# Nanobody substitutions against a DUF393 domain-containing protein

The target is a DUF393 domain-containing protein from Bergeyella zoohelcum.

Target sequence: MSKNIFILYDEKCRFCTRFAHWATEKNSSLAIVPIRSKEAKQLLKKRGVHFIDLQTVYFIKEEKVNTRSLAIFNIAYHLPFPYRLLSVFKFLPRSFTDYCYKIFAKYRTKF

Starting nanobody, numbered sequentially along the chain: QVQLVESGGGLVQPGRSLRLSCAASGYTLRGQYSAWYRQAPGKQRELVASIIGYDDTIYADSVKGRFTISRDNGKNTVYLQMNSLKPEDTAVYYCNVNYEYYWGQGTQVTVSS

Modelled complex:
Amino acid sequence: MSKNIFILYDEKCRFCTRFAHWATEKNSSLAIVPIRSKEAKQLLKKRGVHFIDLQTVYFIKEEKVNTRSLAIFNIAYHLPFPYRLLSVFKFLPRSFTDYCYKIFAKYRTKF
Amino acid sequence: QVQLVESGGGLVQPGRSLRLSCAASGYTLRGQYSAWYRQAPGKQRELVASIIGYDDTIYADSVKGRFTISRDNGKNTVYLQMNSLKPEDTAVYYCNVNYEYYWGQGTQVTVSS
């Protein structure tokens, strides 16, 4: 039986909240978790993550925790076609994709 | 439209057990946050137990070891097994899903001699 997959998101960000709800609507096996919840802390602590960055999205599958751009690409991998195609960008240099992610995250309130 | 129907409450003697059920419609519980809260007369509502994912649970300190939250994905139902009930467990128990968005009507649990 497949383990659940978690998306930890910033519940105080309207765009982030809409994104998380949209993702779970497209694939109900993606469980969404507010980043400030006790559940988020417990999930991250169980996987060795003790510092929680409230400014990033987390993707958790089994024992792996991904952040920033890699989290987005892994979320996309679990979405139906054509959104799944975005996941191929995970093969680009992480420093580049995280830079792009940080720019987007800085201006996300405009969306 | 999300509907939550609680059942299983009642009057029981201390030391006995009850099992609460919350059947959901219009919302798939599989993997998502589900919780039981309770509110005693004159007190604030408090978290009793929560479950998310496959087996990630949290319990209030006052109920650890006595209560067990579980979910049957096939029946789309979340349960609270309450063992070794005490008079201080007397309250209205509420089913909650999607964190603070959807609430049931509540079921009364009374533990009295």
């Amino acid at each position: 039986m497949s383990k659940n997959i978690f998306i930890l998101y910033d519940e105080k960000c309207r765009f982030c909240t809409r994104f998380a709800h949209w993702a779970t609507e497209k694939n109900s096996s993606l469980a969404i978790v507010p980043i400030r919840s006790k559940e988020a802390k417990q999930l991250l602590k169980k996987r060795g993550v003790h510092f929680i960055d409230l400014q990033t999205v987390y993707f958790i599958k089994e024992e792996k925790v991904n952040t920033r751009s890699l989290a987005i690409f892994n979320i996309a991998y679990h979405l139906p076609f054509p959104y799944r195609l975005l996941s191929v960008f995970k093969f680009l240099p992480r420093s580049f994709t995280d830079y792009c992610y940080k720019i987007f995250a800085k201006y996300r309130t405009k969306f | 439209q999300v509907q939550l129907v609680e059942s299983g409450g009642g009057l029981v003697q201390p030391g006995r057990s009850l099992r609460l059920s919350c059947a959901a419609s219009g919302y798939t519980l599989r993997g998502q946050y589900s919780a039981w809260y309770r509110q005693a007369p004159g007190k604030q509502r408090e978290l009793v137990a929560s479950i998310i994912g496959y087996d990630d649970t949290i319990y209030a300190d006052s109920v650890k070891g006595r209560f067990t939250i579980s979910r049957d994905n096939g029946k789309n139902t979340v349960y609270l097994q309450m063992n070794s009930l005490k008079p201080e467990d007397t309250a209205v128990y509420y089913c909650n899903v999607n964190y603070e968005y959807y609430w049931g009507q509540g079921t009364q649990v009374t533990v009295s001699s």

Every structure and binding outcome described here is computed rather than measured.

## 1. Q32F

Q32F, in CDR1, is expected to be a weaker binder than the starting design. The binder's Gln32 hydrogen-bonds to target Thr24 and the backbone of Leu30, and rests against Ala31. A phenyl ring cannot make these hydrogen bonds, which may explain why the variant is not placed reliably on the target.

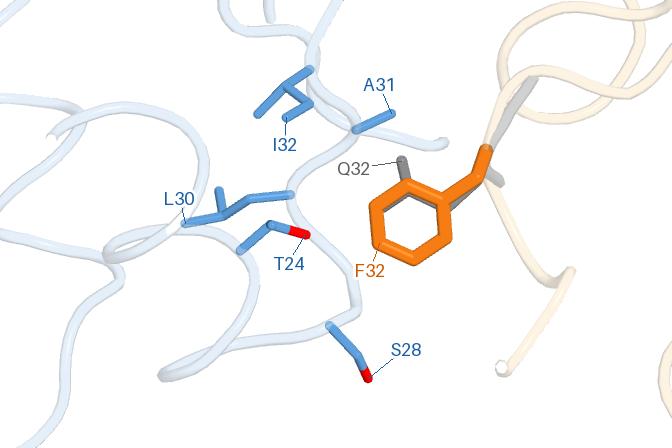
Q32F is laid onto the earlier pose near target Thr24, Leu30 and Ala31, with the old side chain gray, the new one orange and target residues blue. Each close-up shows one of several predicted models, with close polar atoms joined by dashes; the text counts only contacts that most of the models share.

## 2. S50G

With S50G, in CDR2, predicted affinity falls. The hydroxyl of binder Ser50 hydrogen-bonds to Glu39, on a target helix. Glycine removes that group and loosens the backbone, and the modelled binding position becomes uncertain. The small polar contact appears to matter.

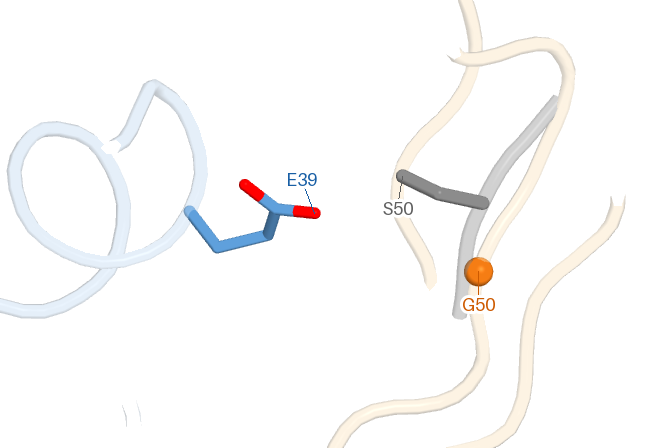
S50G is shown with target Glu39.

## 3. I58E

The CDR2 substitution I58E comes out behind in the prediction. Binder Ile58 lies against target Lys38, Glu39 and Gln42, whose side chains offer hydrocarbon stems beneath their polar tips. Glutamate could in principle pair with Lys38, but it gives up a hydrophobic surface and brings negative charge near Glu39. No dependable arrangement emerges.

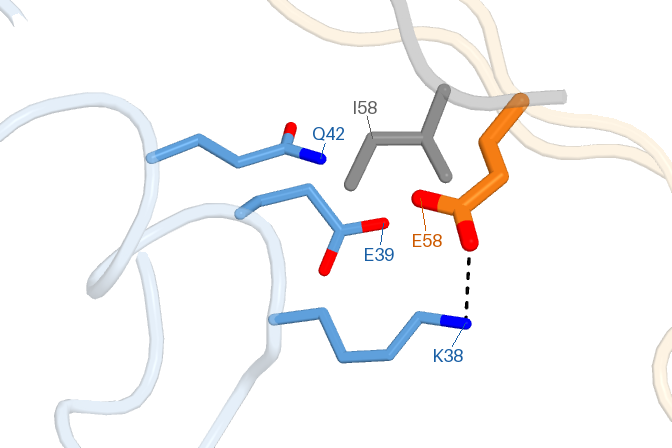
I58E is shown with target Lys38, Glu39 and Gln42.

## 4. G53N

G53N is predicted to diminish binding. Gly53, in the binder's CDR2, only grazes target Asn4 and Phe6, yet with asparagine the complex is no longer modelled with confidence. There may be little room for a side chain, or the loop may need a backbone shape that glycine adopts most easily.

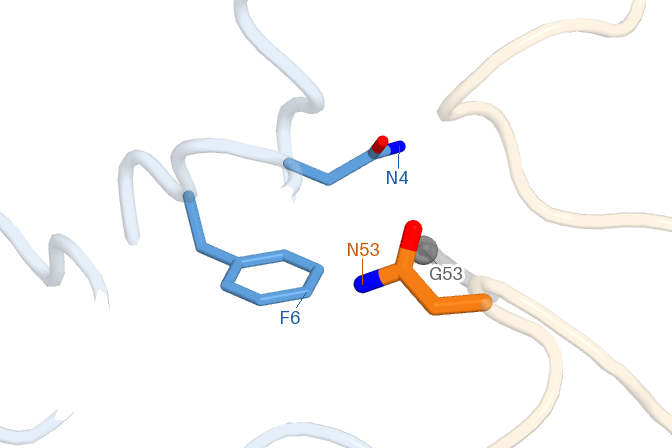
G53N is laid onto the earlier pose beside target Asn4 and Phe6.

## 5. G31F

G31F, in CDR1, leaves predicted affinity about the same. The backbone hydrogen bond from binder Gly31 to target Asn4 disappears, while the new ring meets target Ser2 and Ser29, and binder Tyr54 gains its own backbone bond to Asn4. These changes seem to balance, and the starting sequence remains the working design.

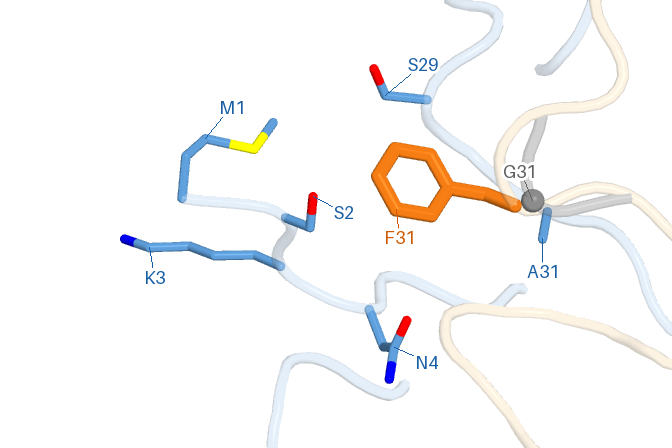
G31F is shown with target Ser2, Asn4, Ser29 and Ala31.

## 6. G53Y

The G53Y variant is inferior by the score. A large aromatic ring replaces the binder glycine that skims target Asn4 and Phe6. Although tyrosine could in principle stack with Phe6, the prediction does not settle on a binding mode, again suggesting limited space or a need for glycine's flexibility.

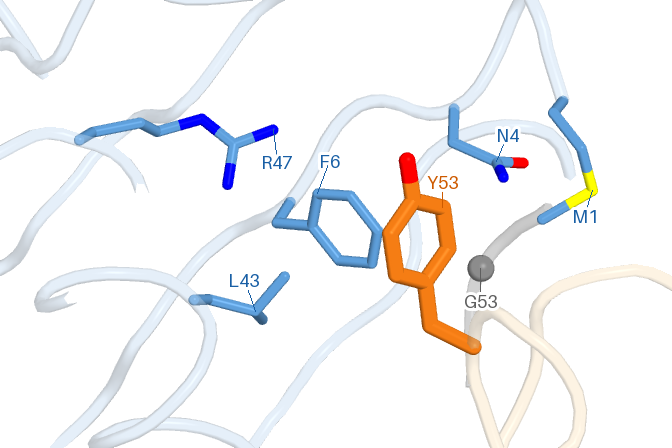
G53Y is shown with target Asn4, Phe6, Leu43 and Arg47.

## 7. R30K

Predicted binding is essentially unchanged by R30K, in CDR1. Binder Arg30 has only marginal contact with target Asn4 and Ser28, and lysine keeps the positive charge while just brushing Ser28. The backbone bond from binder Gly31 to Asn4 is lost without evident cost. Position 30 appears peripheral, and the working design keeps arginine.

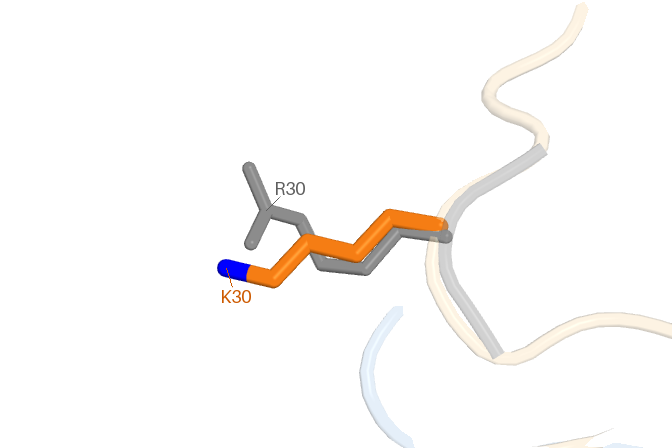
R30K is shown with no target residue close enough to be drawn.

## 8. S50E

S50E is expected to give a weaker binder. Where binder Ser50 donates a hydrogen bond to target Glu39, glutamate would bring a second carboxylate and a longer side chain. Repulsion and crowding are both plausible, although the variant's placement is too uncertain to distinguish them.

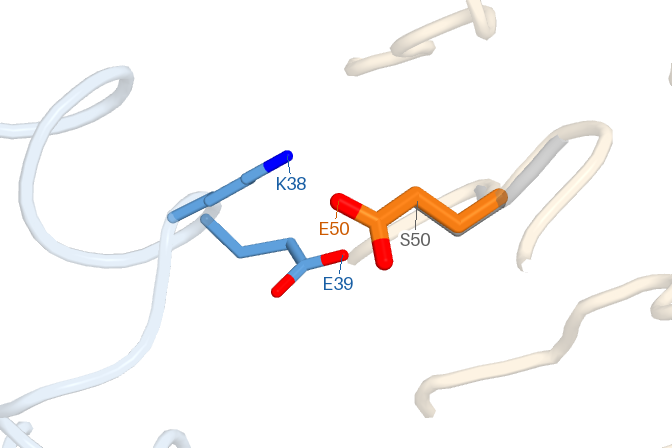
S50E is laid onto the earlier pose beside target Lys38 and Glu39.

## 9. D56W

Predicted affinity falls with D56W, in CDR2. Binder Asp56 forms a salt bridge with target Lys46 and touches Leu43 on the same helix. Tryptophan is neutral and much bulkier, and the variant has no trustworthy modelled interface. Any extra hydrophobic contact with Leu43 seems unable to replace the charge pair.

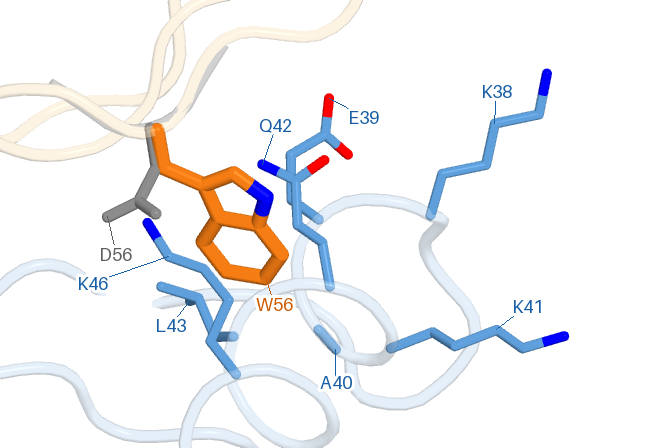
D56W is laid onto the earlier pose near target Gln42, Leu43 and Lys46.

## 10. I52N

I52N comes out behind the working design in the prediction. Binder Ile52, in CDR2, sits against Phe6 and Val33 on the target's strands and against Glu39 on the helix. Asparagine is similar in size but polar, so it probably suits this largely hydrophobic patch poorly. The binder's position is left unresolved.

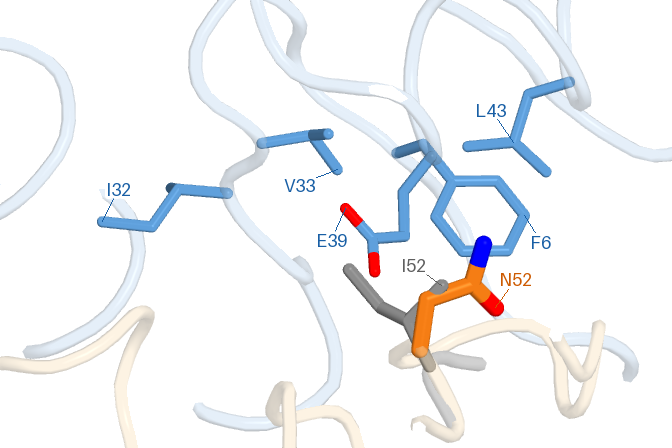
I52N is laid onto the earlier pose among target Phe6, Val33 and Glu39.

## 11. G53I

G53I is predicted to diminish binding. Isoleucine puts a branched hydrophobic group where the binder's glycine passes lightly by target Asn4 and Phe6, and no convincing complex results. Polar, aromatic and aliphatic replacements all fare poorly here, which suggests that the difficulty lies in having a side chain at all.

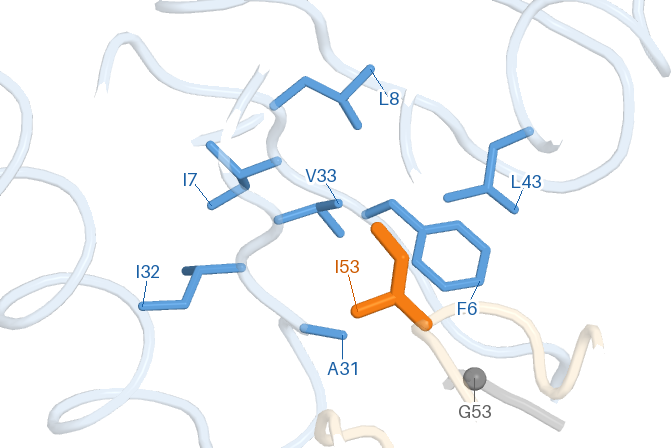
G53I is shown laid onto the earlier pose near target Phe6, Ala31, Val33 and Leu43.

## 12. Y33H

Y33H, in CDR1, comes out level with the working design in the prediction. Binder Tyr33 leans against target Glu39, and histidine keeps that contact while adding a hydrogen bond. Binder Tyr99 gains a bond to the backbone of target Ile32, but Gly31 loses its bond to target Asn4. The extra polar contacts bring no net benefit, so Tyr33 stays.

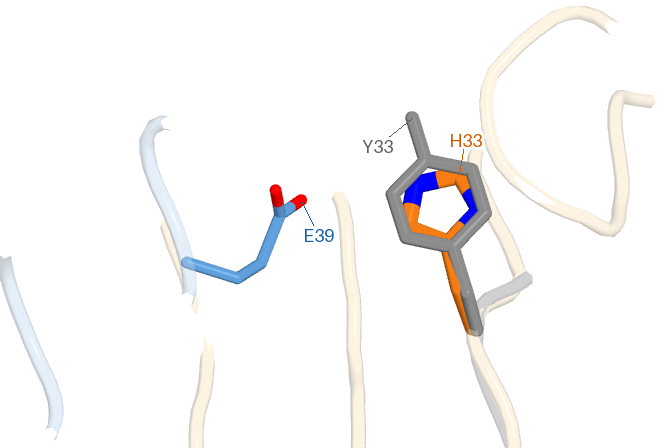
Y33H is shown with target Glu39.

## 13. G31P

With G31P, predicted affinity rises sharply. Binder Gly31 had a backbone hydrogen bond to target Asn4, whereas the proline ring nestles against target Ser29 and Ala31. Binder Gln32 gives up its contact with Ala31 but gains a hydrogen bond to the backbone of target Ile32. Binder Tyr54 now lies against Asn4 and takes over the backbone bond to it.

That Tyr54 bond also appears with G31F, where predicted binding hardly moves, so it is unlikely to explain the gain alone. Proline probably stiffens CDR1 in a shape that fits the edge of the target's strand. The variant becomes the working design.

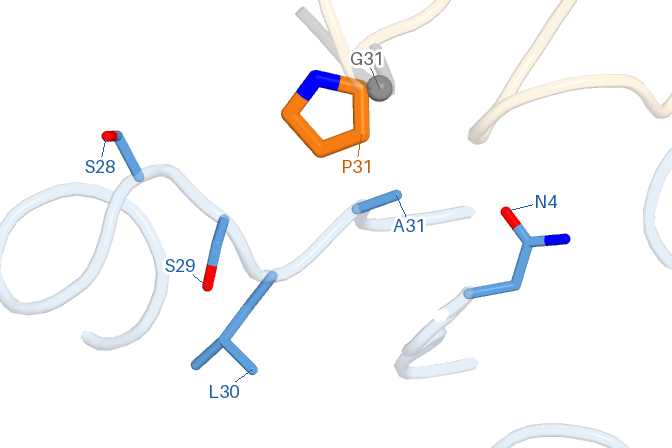
G31P is shown with target Asn4, Ser29, Leu30 and Ala31.

## 14. Y33R

Y33R is predicted to boost binding over the Pro31 working design. Like tyrosine, binder Arg33 lies along target Glu39, but it also forms a salt bridge with it. Binder Tyr99, in CDR3, gains contact with target Ser37 and Glu39, including a hydrogen bond to the latter. Since histidine's hydrogen bond made little difference, albeit before Pro31 was present, arginine's full positive charge and reach are the likely advantage. Arg33 is carried forward with Pro31.

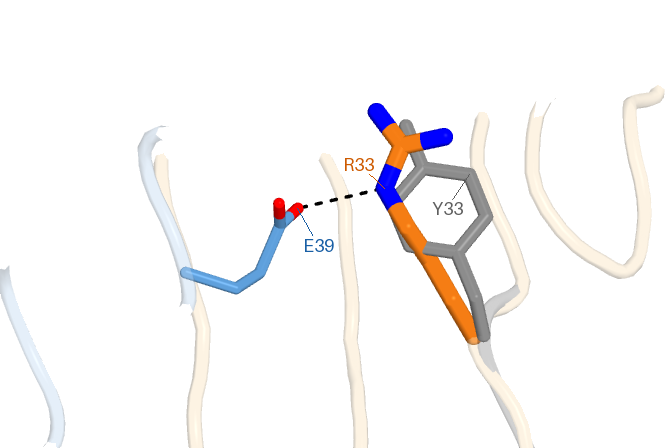
Y33R is shown with target Glu39.

## 15. Y54W

Y54W, in CDR2, makes no appreciable difference to predicted affinity. Binder Tyr54 rests against Ser2 and Asn4 in the target's N-terminal loop, while tryptophan touches Lys3 instead. The backbone hydrogen bond to Asn4 persists. The larger ring appears merely to exchange contacts, and the working design retains tyrosine.

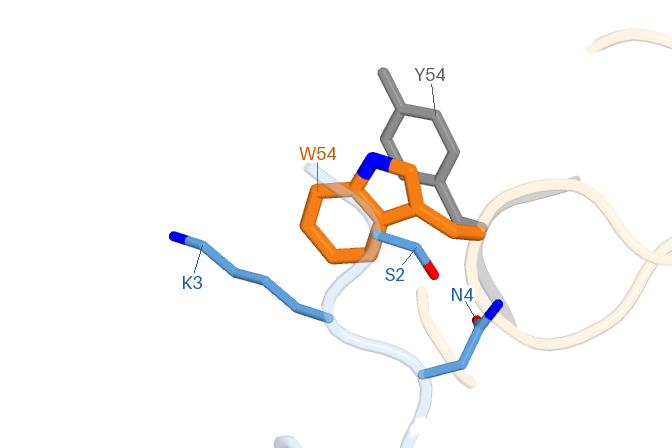
Y54W is shown with target Ser2, Lys3 and Asn4.

## 16. S50N

S50N is inferior to the working design by the score. Binder Asn50 preserves serine's hydrogen bond to target Glu39 and also presses against that residue, but its neighbours lose ground. Binder Arg33 no longer lies closely along Glu39, and Tyr99 loses both its hydrogen bond to Glu39 and its contact with target Ser37. Together with the glycine and glutamate results, this suggests that position 50 needs a donor small enough to share Glu39.

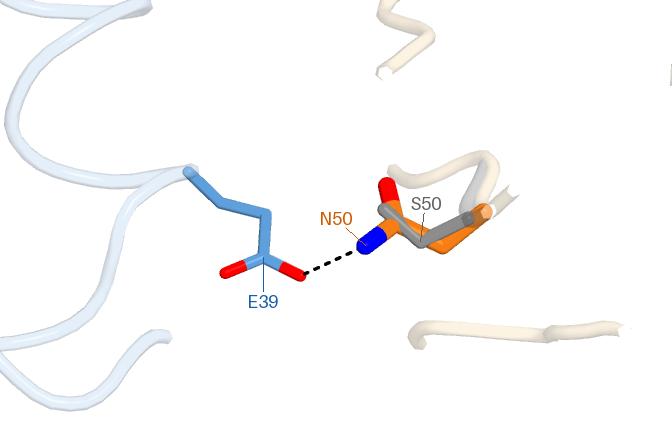
S50N is shown with target Glu39.

## 17. I52Y

I52Y is expected to be a weaker binder than the working design. Tyrosine keeps binder Ile52's contacts with target Phe6 and Glu39, reaches Leu43 and hydrogen-bonds to Gln42. Elsewhere, however, binder Gln32 loses its bond to target Thr24, Tyr54 leaves target Ser2, and Asp56 leaves Leu43. The ring may shift the binder enough to outweigh its local gains. With asparagine also disfavored, the site seems to prefer a compact hydrophobic residue.

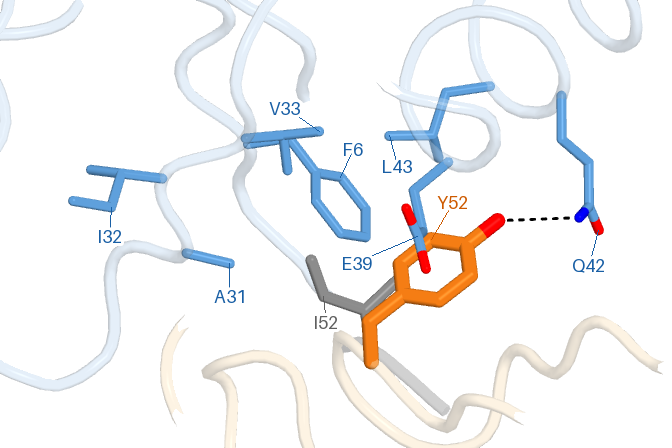
I52Y is shown with target Phe6, Glu39, Gln42 and Leu43.

## 18. Y54L

Y54L comes out ahead in the prediction. Binder Leu54 keeps the backbone hydrogen bond to target Asn4 and touches Ser2, Lys3 and Asn4 together, whereas tyrosine and tryptophan each reach only part of this stretch. A smaller aliphatic side chain may follow the loop's contour more closely than a flat ring. Leu54 joins the working design.

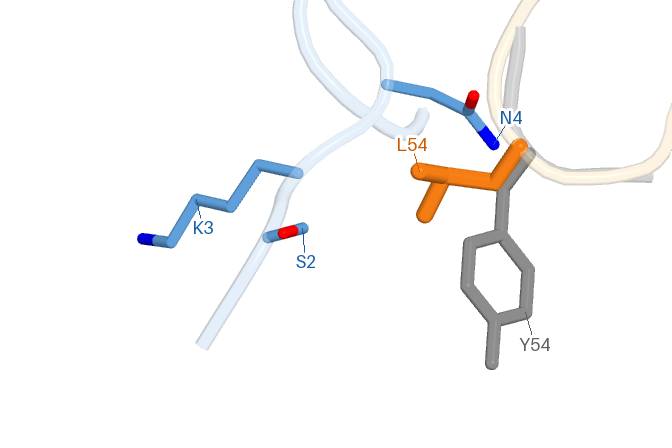
Y54L is shown with target Ser2, Lys3 and Asn4.

## The final design and what the target favors

The best design overall is G31P + Y33R + Y54L. It comes out far ahead of the starting nanobody in the prediction, and its interface is modelled with confidence.

Final sequence: QVQLVESGGGLVQPGRSLRLSCAASGYTLRPQRSAWYRQAPGKQRELVASIIGLDDTIYADSVKGRFTISRDNGKNTVYLQMNSLKPEDTAVYYCNVNYEYYWGQGTQVTVSS

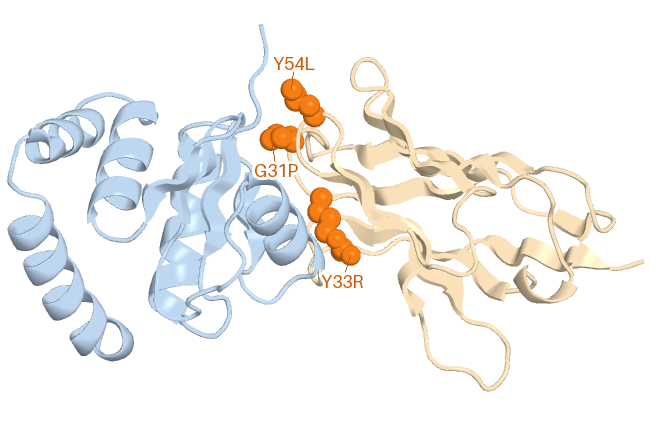
The whole final complex is shown with the target pale blue, the binder pale orange and the side chains of G31P + Y33R + Y54L as orange spheres.

On the target's helix, the predictions favor surrounding Glu39 with complementary binder groups: a positive charge from Arg33, a small hydroxyl from Ser50 and a hydrogen bond from Tyr99. Along the same helix, they favor hydrophobic Ile58 against Lys38, Glu39 and Gln42, and acidic Asp56 opposite Lys46.

At the target's strands and loops, they favor rigid Pro31 against Ser29 and Ala31, and polar Gln32 bonding to Thr24 and the backbone of Leu30 and Ile32. CDR2 does best with compact, hydrophobic Ile52 against target Phe6, no side chain at position 53, and aliphatic Leu54 along target Ser2 to Asn4. Binder Tyr99 and Tyr101 also touch target Pro34 and His21, respectively, but neither is varied here.

The predictions argue against acidic residues near target Glu39, removing or enlarging the side chain at binder position 50, asparagine at 52, any of the tested replacements for Gly53, and aromatic rings at 32, 52 or 56. Added local contacts are not enough in themselves: at positions 50 and 52, they come with losses elsewhere in the interface and weaker predicted binding.